# Mutating a nanobody against a bacterial 2Fe-2S ferredoxin

Target, a bacterial 2Fe-2S ferredoxin: MAKVTYITPSGNEVVVEDAIGNLMEIAREYDVEGIEGACSGCCSCATCHVRVKAEWLDKTGRATEAEQDLIDLESGTDERSRLSCQIEMSDELDGLVVEVAPF

Starting nanobody, numbered sequentially along the chain: QVQLQESGGGLVQAGGSLRLSCAASGTTLRYLPVGWYRQAPGKERELVAGILSDDRTRYADSVKSRFTISRDNAKNTVYLQMNSLKPEDTAVYYCAAWEVSPPLRSYWGQGTQVTVSS

All structures and changes in binding here are predicted, not measured.

## p.Arg56Gln and p.Trp98Ser

How do the binder mutations p.Arg56Gln and p.Trp98Ser change affinity for the target? They probably lower it sharply. Binder Trp98, in CDR3, lies against target Asp69 and Leu70 and hydrogen-bonds to the Ala66 backbone, while binder Arg56 only grazes the surface. The variant has no reliable pose, plausibly because serine cannot replace the broad indole ring. The starting design remains the template, the best design so far.

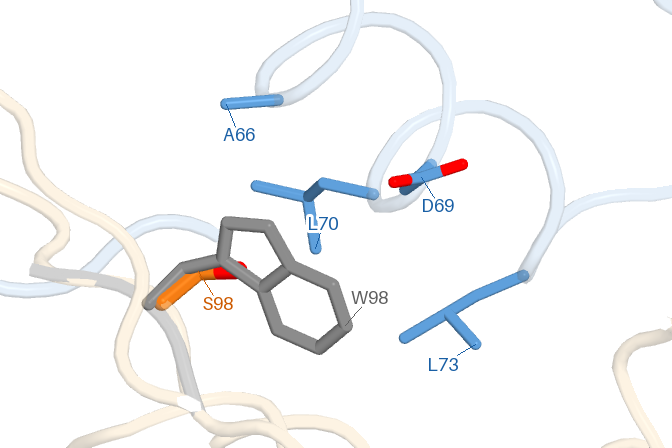
p.Trp98Ser laid onto the template's pose, with the old side chain gray, the new one orange, and target Ala66, Asp69 and Leu70 blue. Throughout, dashed lines are the polar contacts of just the one model drawn; a bond that most other predictions lack is treated as absent in the text.

## p.Pro33Ser and p.Val34Ser

Would p.Pro33Ser and p.Val34Ser help or hurt the interaction? They are predicted to hurt. In CDR1, Pro33 rests on target Leu70, which serine only brushes, and position 34 loses its faint touch on target Leu73. Small polar groups may suit these leucines poorly. The template stays.

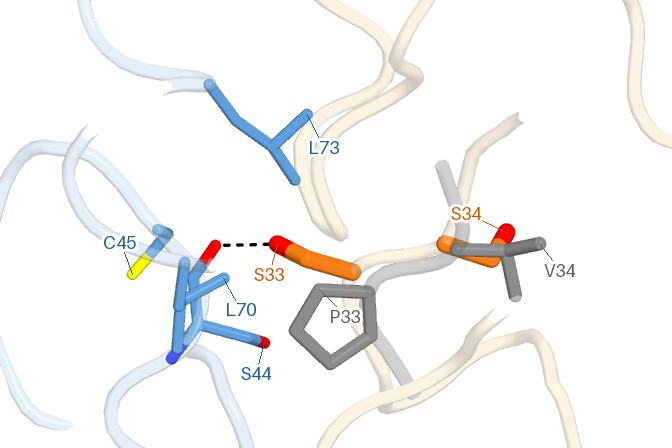
p.Pro33Ser and p.Val34Ser beside target Ser44, Leu70 and Leu73.

## p.Leu52Phe and p.Arg58Thr

Do p.Leu52Phe and p.Arg58Thr raise, lower or preserve predicted binding? They raise it. In CDR2, Leu52 meets target Ala46, whereas Phe52 also reaches Cys45, Leu73 and Glu74. Binder Thr58 gives up arginine's contacts with target Glu74 and Ser75 but keeps the hydrogen bond to the Leu73 backbone. The ring's wider coverage may contribute, though neither mutation is tested alone. Both enter the template.

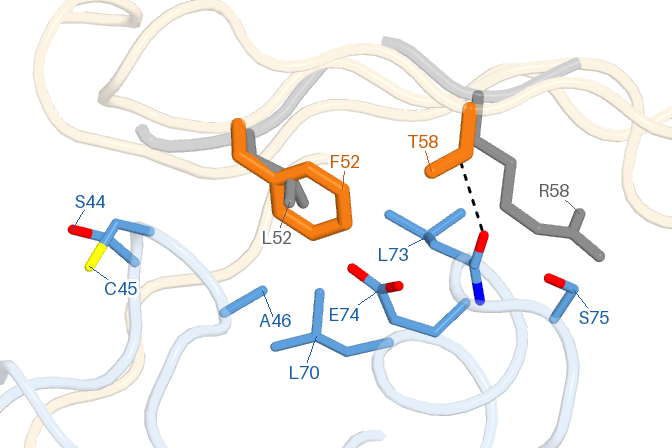
p.Leu52Phe and p.Arg58Thr with target Cys45, Ala46, Leu73 and Glu74.

## p.Val100Phe and p.Leu104Lys

Which way does computed affinity move with p.Val100Phe and p.Leu104Lys? Steeply downward. In the template's CDR3, Val100 contacts target Cys43 and Ser44, and Leu104 nestles against target Ala66, Glu67 and Gln86. The variant cannot be placed with confidence. The ring may be too bulky, or lysine's charge costly to bury, even near a glutamate. Neither is kept.

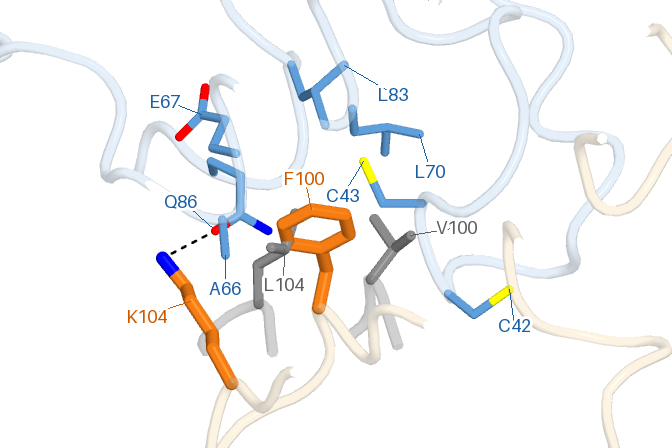
p.Val100Phe and p.Leu104Lys with target Cys43, Ala66, Glu67 and Gln86.

## p.Pro33His and p.Ser106Val

How do p.Pro33His and p.Ser106Val change affinity? They probably lower it. Like the residues they replace, His33 meets target Ser44 and Leu70, and Val106 meets target Ala66. However, binder Tyr31 and Ser53 lose contacts with target Ser44, and binder Tyr37 with target Leu73, suggesting a poorer fit around the new side chains. The template is unchanged.

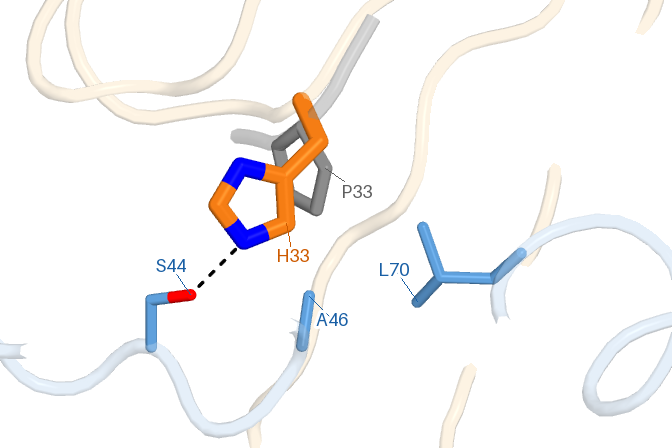
p.Pro33His near target Ser44, Ala46 and Leu70.

## p.Phe52Tyr and p.Leu104Lys

Would p.Phe52Tyr and p.Leu104Lys help or hurt? They are expected to hurt badly. Tyrosine adds a hydroxyl to the ring lying on target Cys45 and Leu73, lysine brings charge beside target Ala66, and no dependable pose emerges. Both Lys104 variants fare this way, which casts suspicion on lysine and leaves tyrosine's effect unknown. The pair is dropped.

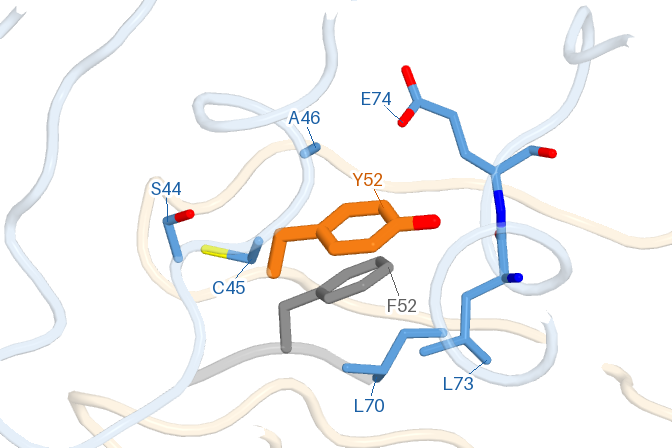
p.Phe52Tyr among target Cys45, Ala46, Leu73 and Glu74.

## p.Gly50Arg and p.Arg56Asn

Do p.Gly50Arg and p.Arg56Asn raise, lower or preserve modelled binding? They lower it greatly. The template's salt bridge to target Glu74 passes from binder Arg56 to Arg50, but the pose shifts. Binder Pro33 leaves target Leu70, and binder Tyr37 loses its hydrogen bond to the target's Asp69 backbone. Fitting arginine into a glycine's space may force that movement. The template stands.

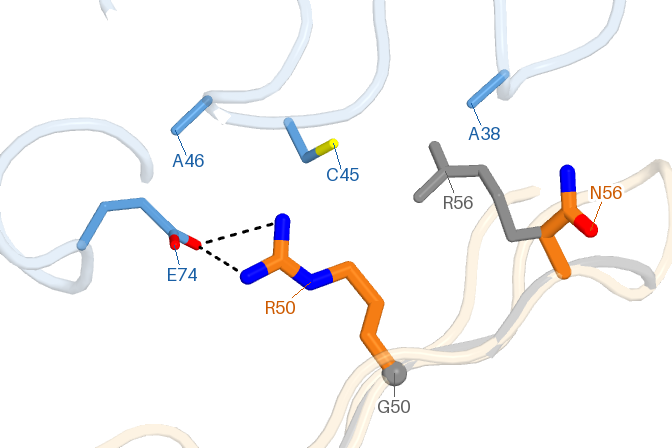
p.Gly50Arg and p.Arg56Asn with target Ala38, Cys45 and Glu74, the old binder laid onto the new pose.

## p.Arg56Leu and p.Thr58Lys

Which direction does predicted affinity take with p.Arg56Leu and p.Thr58Lys? Downward. Both new side chains reach the target's terminal Phe103, but the salt bridge to target Glu74 and the hydrogen bond to the Leu73 backbone disappear. The new packing seems a poor exchange for those polar links, and neither mutation is retained.

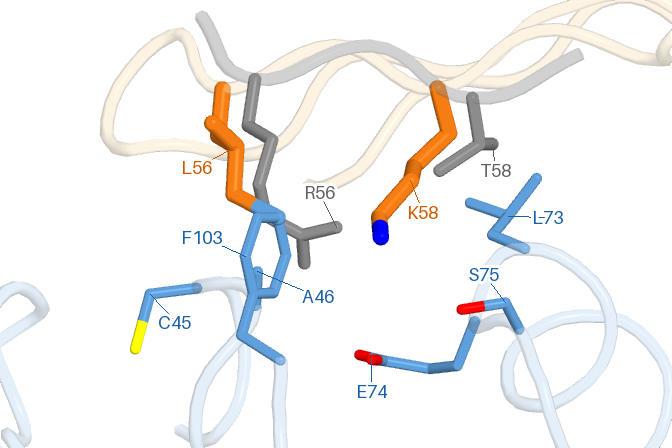
p.Arg56Leu and p.Thr58Lys beside target Leu73, Glu74 and Phe103.

## p.Pro102Arg and p.Leu104Val

How do p.Pro102Arg and p.Leu104Val change affinity? They probably raise it. Binder Pro102 hardly reaches the target, whereas Arg102 forms a salt bridge with target Glu88. Val104 keeps leucine's contacts with target Ala66, Glu67 and Gln86, and its backbone hydrogen-bonds to Gln86. Another backbone bond to that glutamine moves from binder Val100 to Ser101. Charge pairing and a better-seated loop may both contribute, and both mutations join the template.

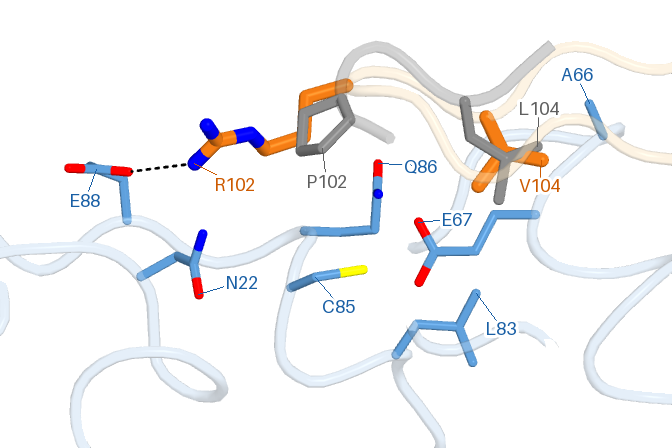
p.Pro102Arg and p.Leu104Val with target Ala66, Glu67, Gln86 and Glu88.

## p.Phe52Ile and p.Ser106Tyr

Would p.Phe52Ile and p.Ser106Tyr help or hurt? They are predicted to hurt severely. Binder Ile52 still touches target Leu73 but lets go of Cys45 and Ala46. Binder Tyr106 gains a hydrogen bond to target Asp69, while binder Leu47 parts from target Leu73. The added bond apparently cannot repay the lost packing, and the template stays.

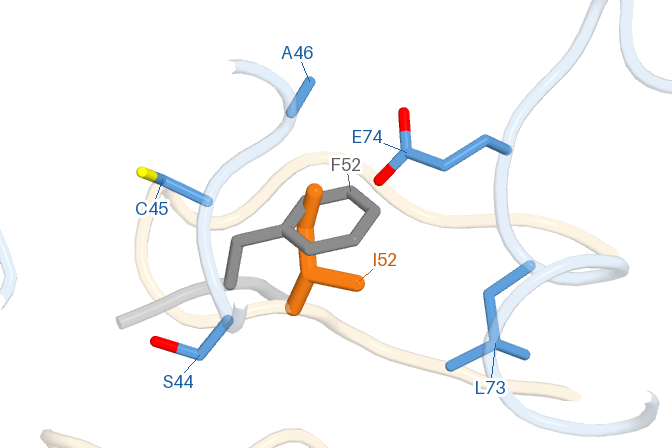
p.Phe52Ile near target Cys45, Ala46 and Leu73.

## p.Gly50Ala and p.Arg102His

Do p.Gly50Ala and p.Arg102His raise, lower or preserve computed binding? They lower it. The methyl group of binder Ala50 settles against target Leu73, but histidine, shorter than arginine and mostly neutral, loses the salt bridge to target Glu88. Binder Tyr37 also loses its bond to the target's Asp69 backbone. These losses may outweigh the added contact. Neither mutation is kept.

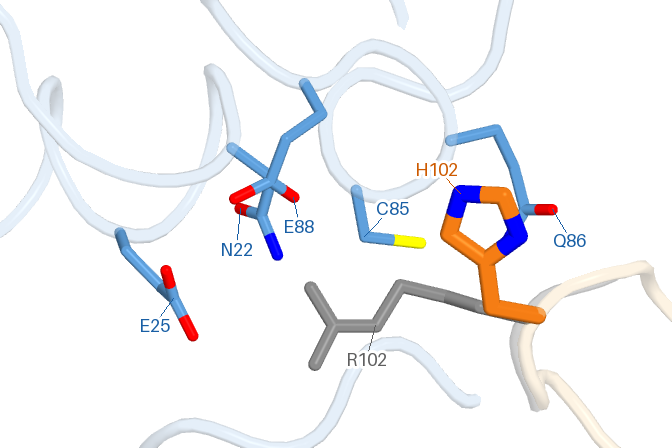
p.Arg102His beside target Cys85, Gln86 and Glu88.

## p.Gly35Leu and p.Ser106Lys

Which way does expected affinity move with p.Gly35Leu and p.Ser106Lys? Far downward. Binder Leu35 presses on target Leu73, and binder Lys106 forms a salt bridge with target Asp69. Yet binder Tyr37, Leu47 and Thr58 lose interactions with those same residues, so the larger side chains seem to displace established partners. The template holds.

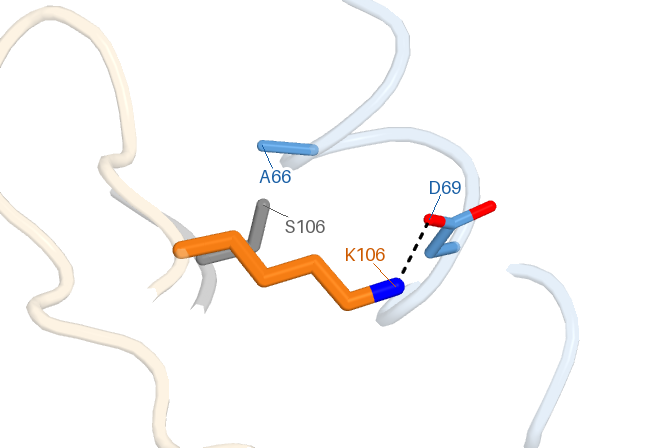
p.Ser106Lys with target Ala66 and Asp69.

## p.Pro33Glu and p.Ser53Ile

How do p.Pro33Glu and p.Ser53Ile change affinity? They probably cut it sharply. Binder Ser53 hydrogen-bonds to target Ser44, which an isoleucine side chain cannot do, and Glu33 would put a charge beside the target's nonpolar Leu70. Either could explain why the variant finds no convincing pose. Both are set aside.

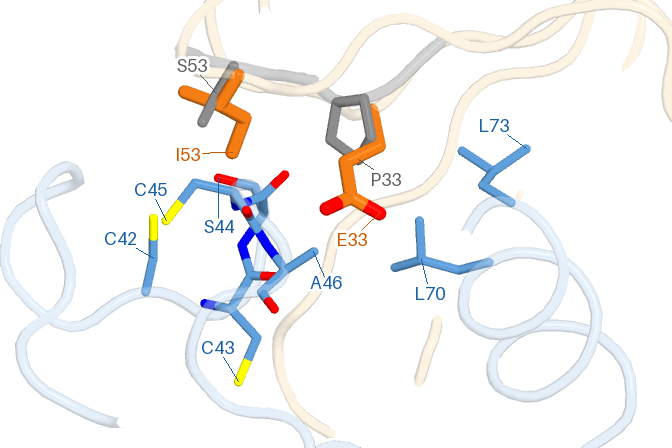
p.Pro33Glu and p.Ser53Ile laid onto the template's pose, with target Ser44, Cys45 and Leu70.

## p.Val104Phe and p.Ser106Thr

Would p.Val104Phe and p.Ser106Thr help or hurt? They are modelled to hurt a great deal. Binder Phe104 extends to target Leu70 and Leu83, but the backbones of binder residues 101 and 104 lose their hydrogen bonds to target Gln86. Binder Thr106 only skims target Ala66. The ring may gain contact while propping the loop out of position. The template is retained.

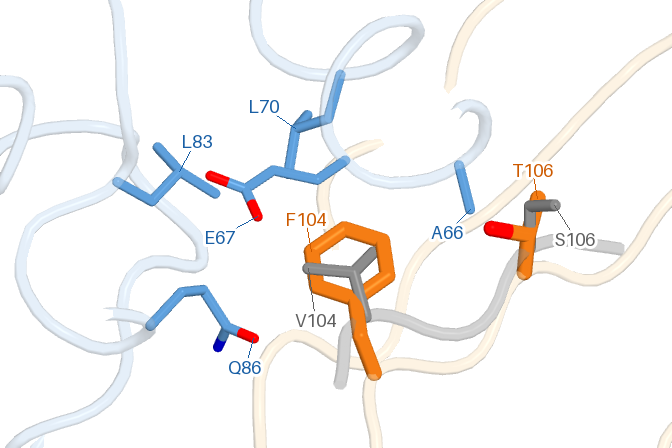
p.Val104Phe and p.Ser106Thr among target Ala66, Leu70, Leu83 and Gln86.

## p.Gly35Ser and p.Asp54Asn

Do p.Gly35Ser and p.Asp54Asn raise, lower or preserve predicted binding? They lower it. Binder Ser35, like glycine, scarcely meets target Leu73, and binder Asn54 loosens the contact with target Cys45. Binder Tyr37 and Thr58 lose their hydrogen bonds to the target backbone, although the local contacts do not show why. Neither mutation goes forward.

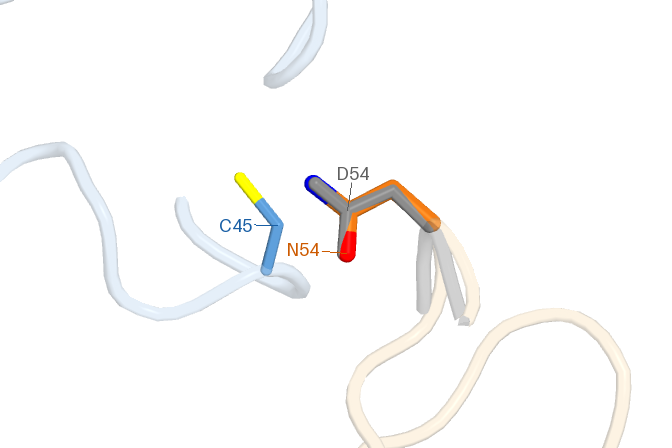
p.Asp54Asn next to target Cys45.

## p.Phe52Ile and p.Pro103Thr

Which direction does modelled affinity take with p.Phe52Ile and p.Pro103Thr? Downward. Binder Ile52 trades target Ala46 for Glu74, while binder position 103 stays at the fringe of target Gln86. Its neighbours suffer, however: Arg102 loses its salt bridge and Val104 its backbone hydrogen bond. Proline may brace this loop, though isoleucine could share the blame. The template stays.

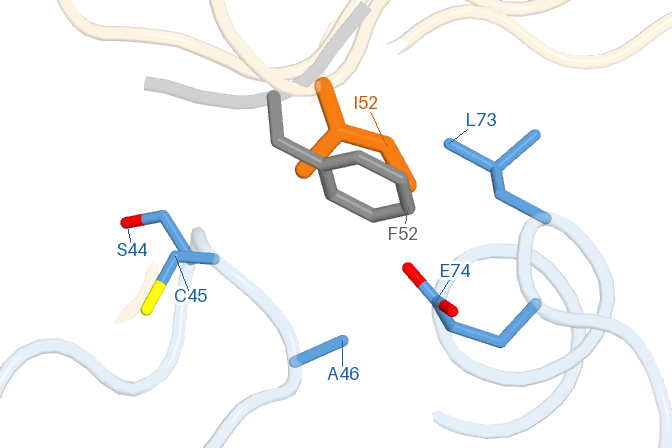
p.Phe52Ile with target Cys45, Ala46, Leu73 and Glu74.

## p.Ser53Asp and p.Val104His

How do p.Ser53Asp and p.Val104His change affinity? They probably lower it greatly. Aspartate replaces the hydroxyl partner of target Ser44 with a negative charge, facing an already acidic protein. Histidine puts a polar ring where valine fits against target Ala66, Glu67 and Gln86. Either may be why no reliable pose results, and neither is adopted.

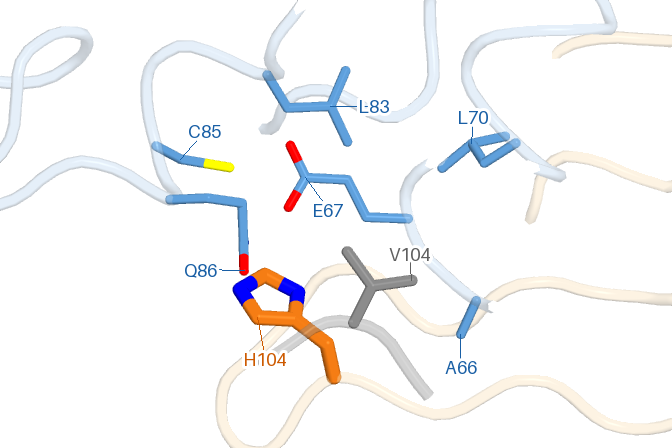
p.Val104His laid onto the template's pose, with target Ala66, Glu67 and Gln86.

## p.Val104Asn and p.Ser106Gly

Would p.Val104Asn and p.Ser106Gly help or hurt? They are expected to hurt badly. Binder Val104 and Ser106 both lean on target Ala66, and the variant has no trustworthy placement. Asparagine may be too polar for valine's site, while glycine removes a side chain and may slacken CDR3. The template is unchanged.

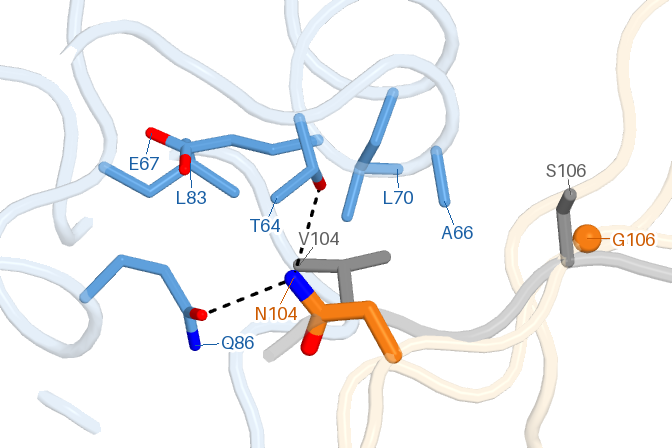
p.Val104Asn and p.Ser106Gly near target Ala66, Glu67 and Gln86.

## The resulting design

Which design comes out best? The one carrying p.Leu52Phe, p.Arg58Thr, p.Pro102Arg and p.Leu104Val. It is predicted to bind far better than the starting nanobody, with a confidently modelled interface.

Its sequence: QVQLQESGGGLVQAGGSLRLSCAASGTTLRYLPVGWYRQAPGKERELVAGIFSDDRTTYADSVKSRFTISRDNAKNTVYLQMNSLKPEDTAVYYCAAWEVSRPVRSYWGQGTQVTVSS

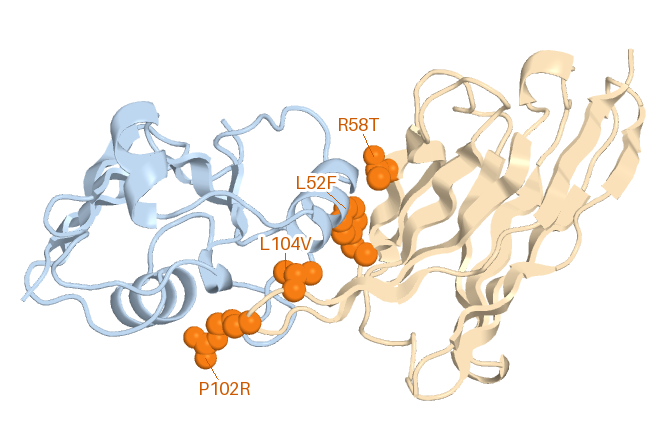
The whole final complex, with the target pale blue, the binder pale orange and the side chains that differ from the start as orange spheres.

## What does this target want from a binder?

The predictions favor nonpolar cover for the target's helical Leu70 and Leu73, supplied by binder Pro33, Leu47, Phe52 and Trp98. Around it, binder Tyr37, Thr58 and Trp98 hydrogen-bond to the target backbone, and the small, neutral Ser53 pairs with target Ser44. Arginines at binder positions 56 and 102 match target Glu74 and Glu88. At binder position 104, a modest aliphatic side chain is favored, with the CDR3 backbone able to bond to target Gln86.

The predictions disfavor polar, charged or aromatic residues at binder position 104, replacing Pro33 or Trp98, isoleucine at 52, and added bulk at 35, 50 or 106. Because the mutations come in pairs, these single-position preferences are inferences. Across the variants, a new contact or salt bridge tends not to improve predicted binding when it costs established hydrogen bonds without replacing them.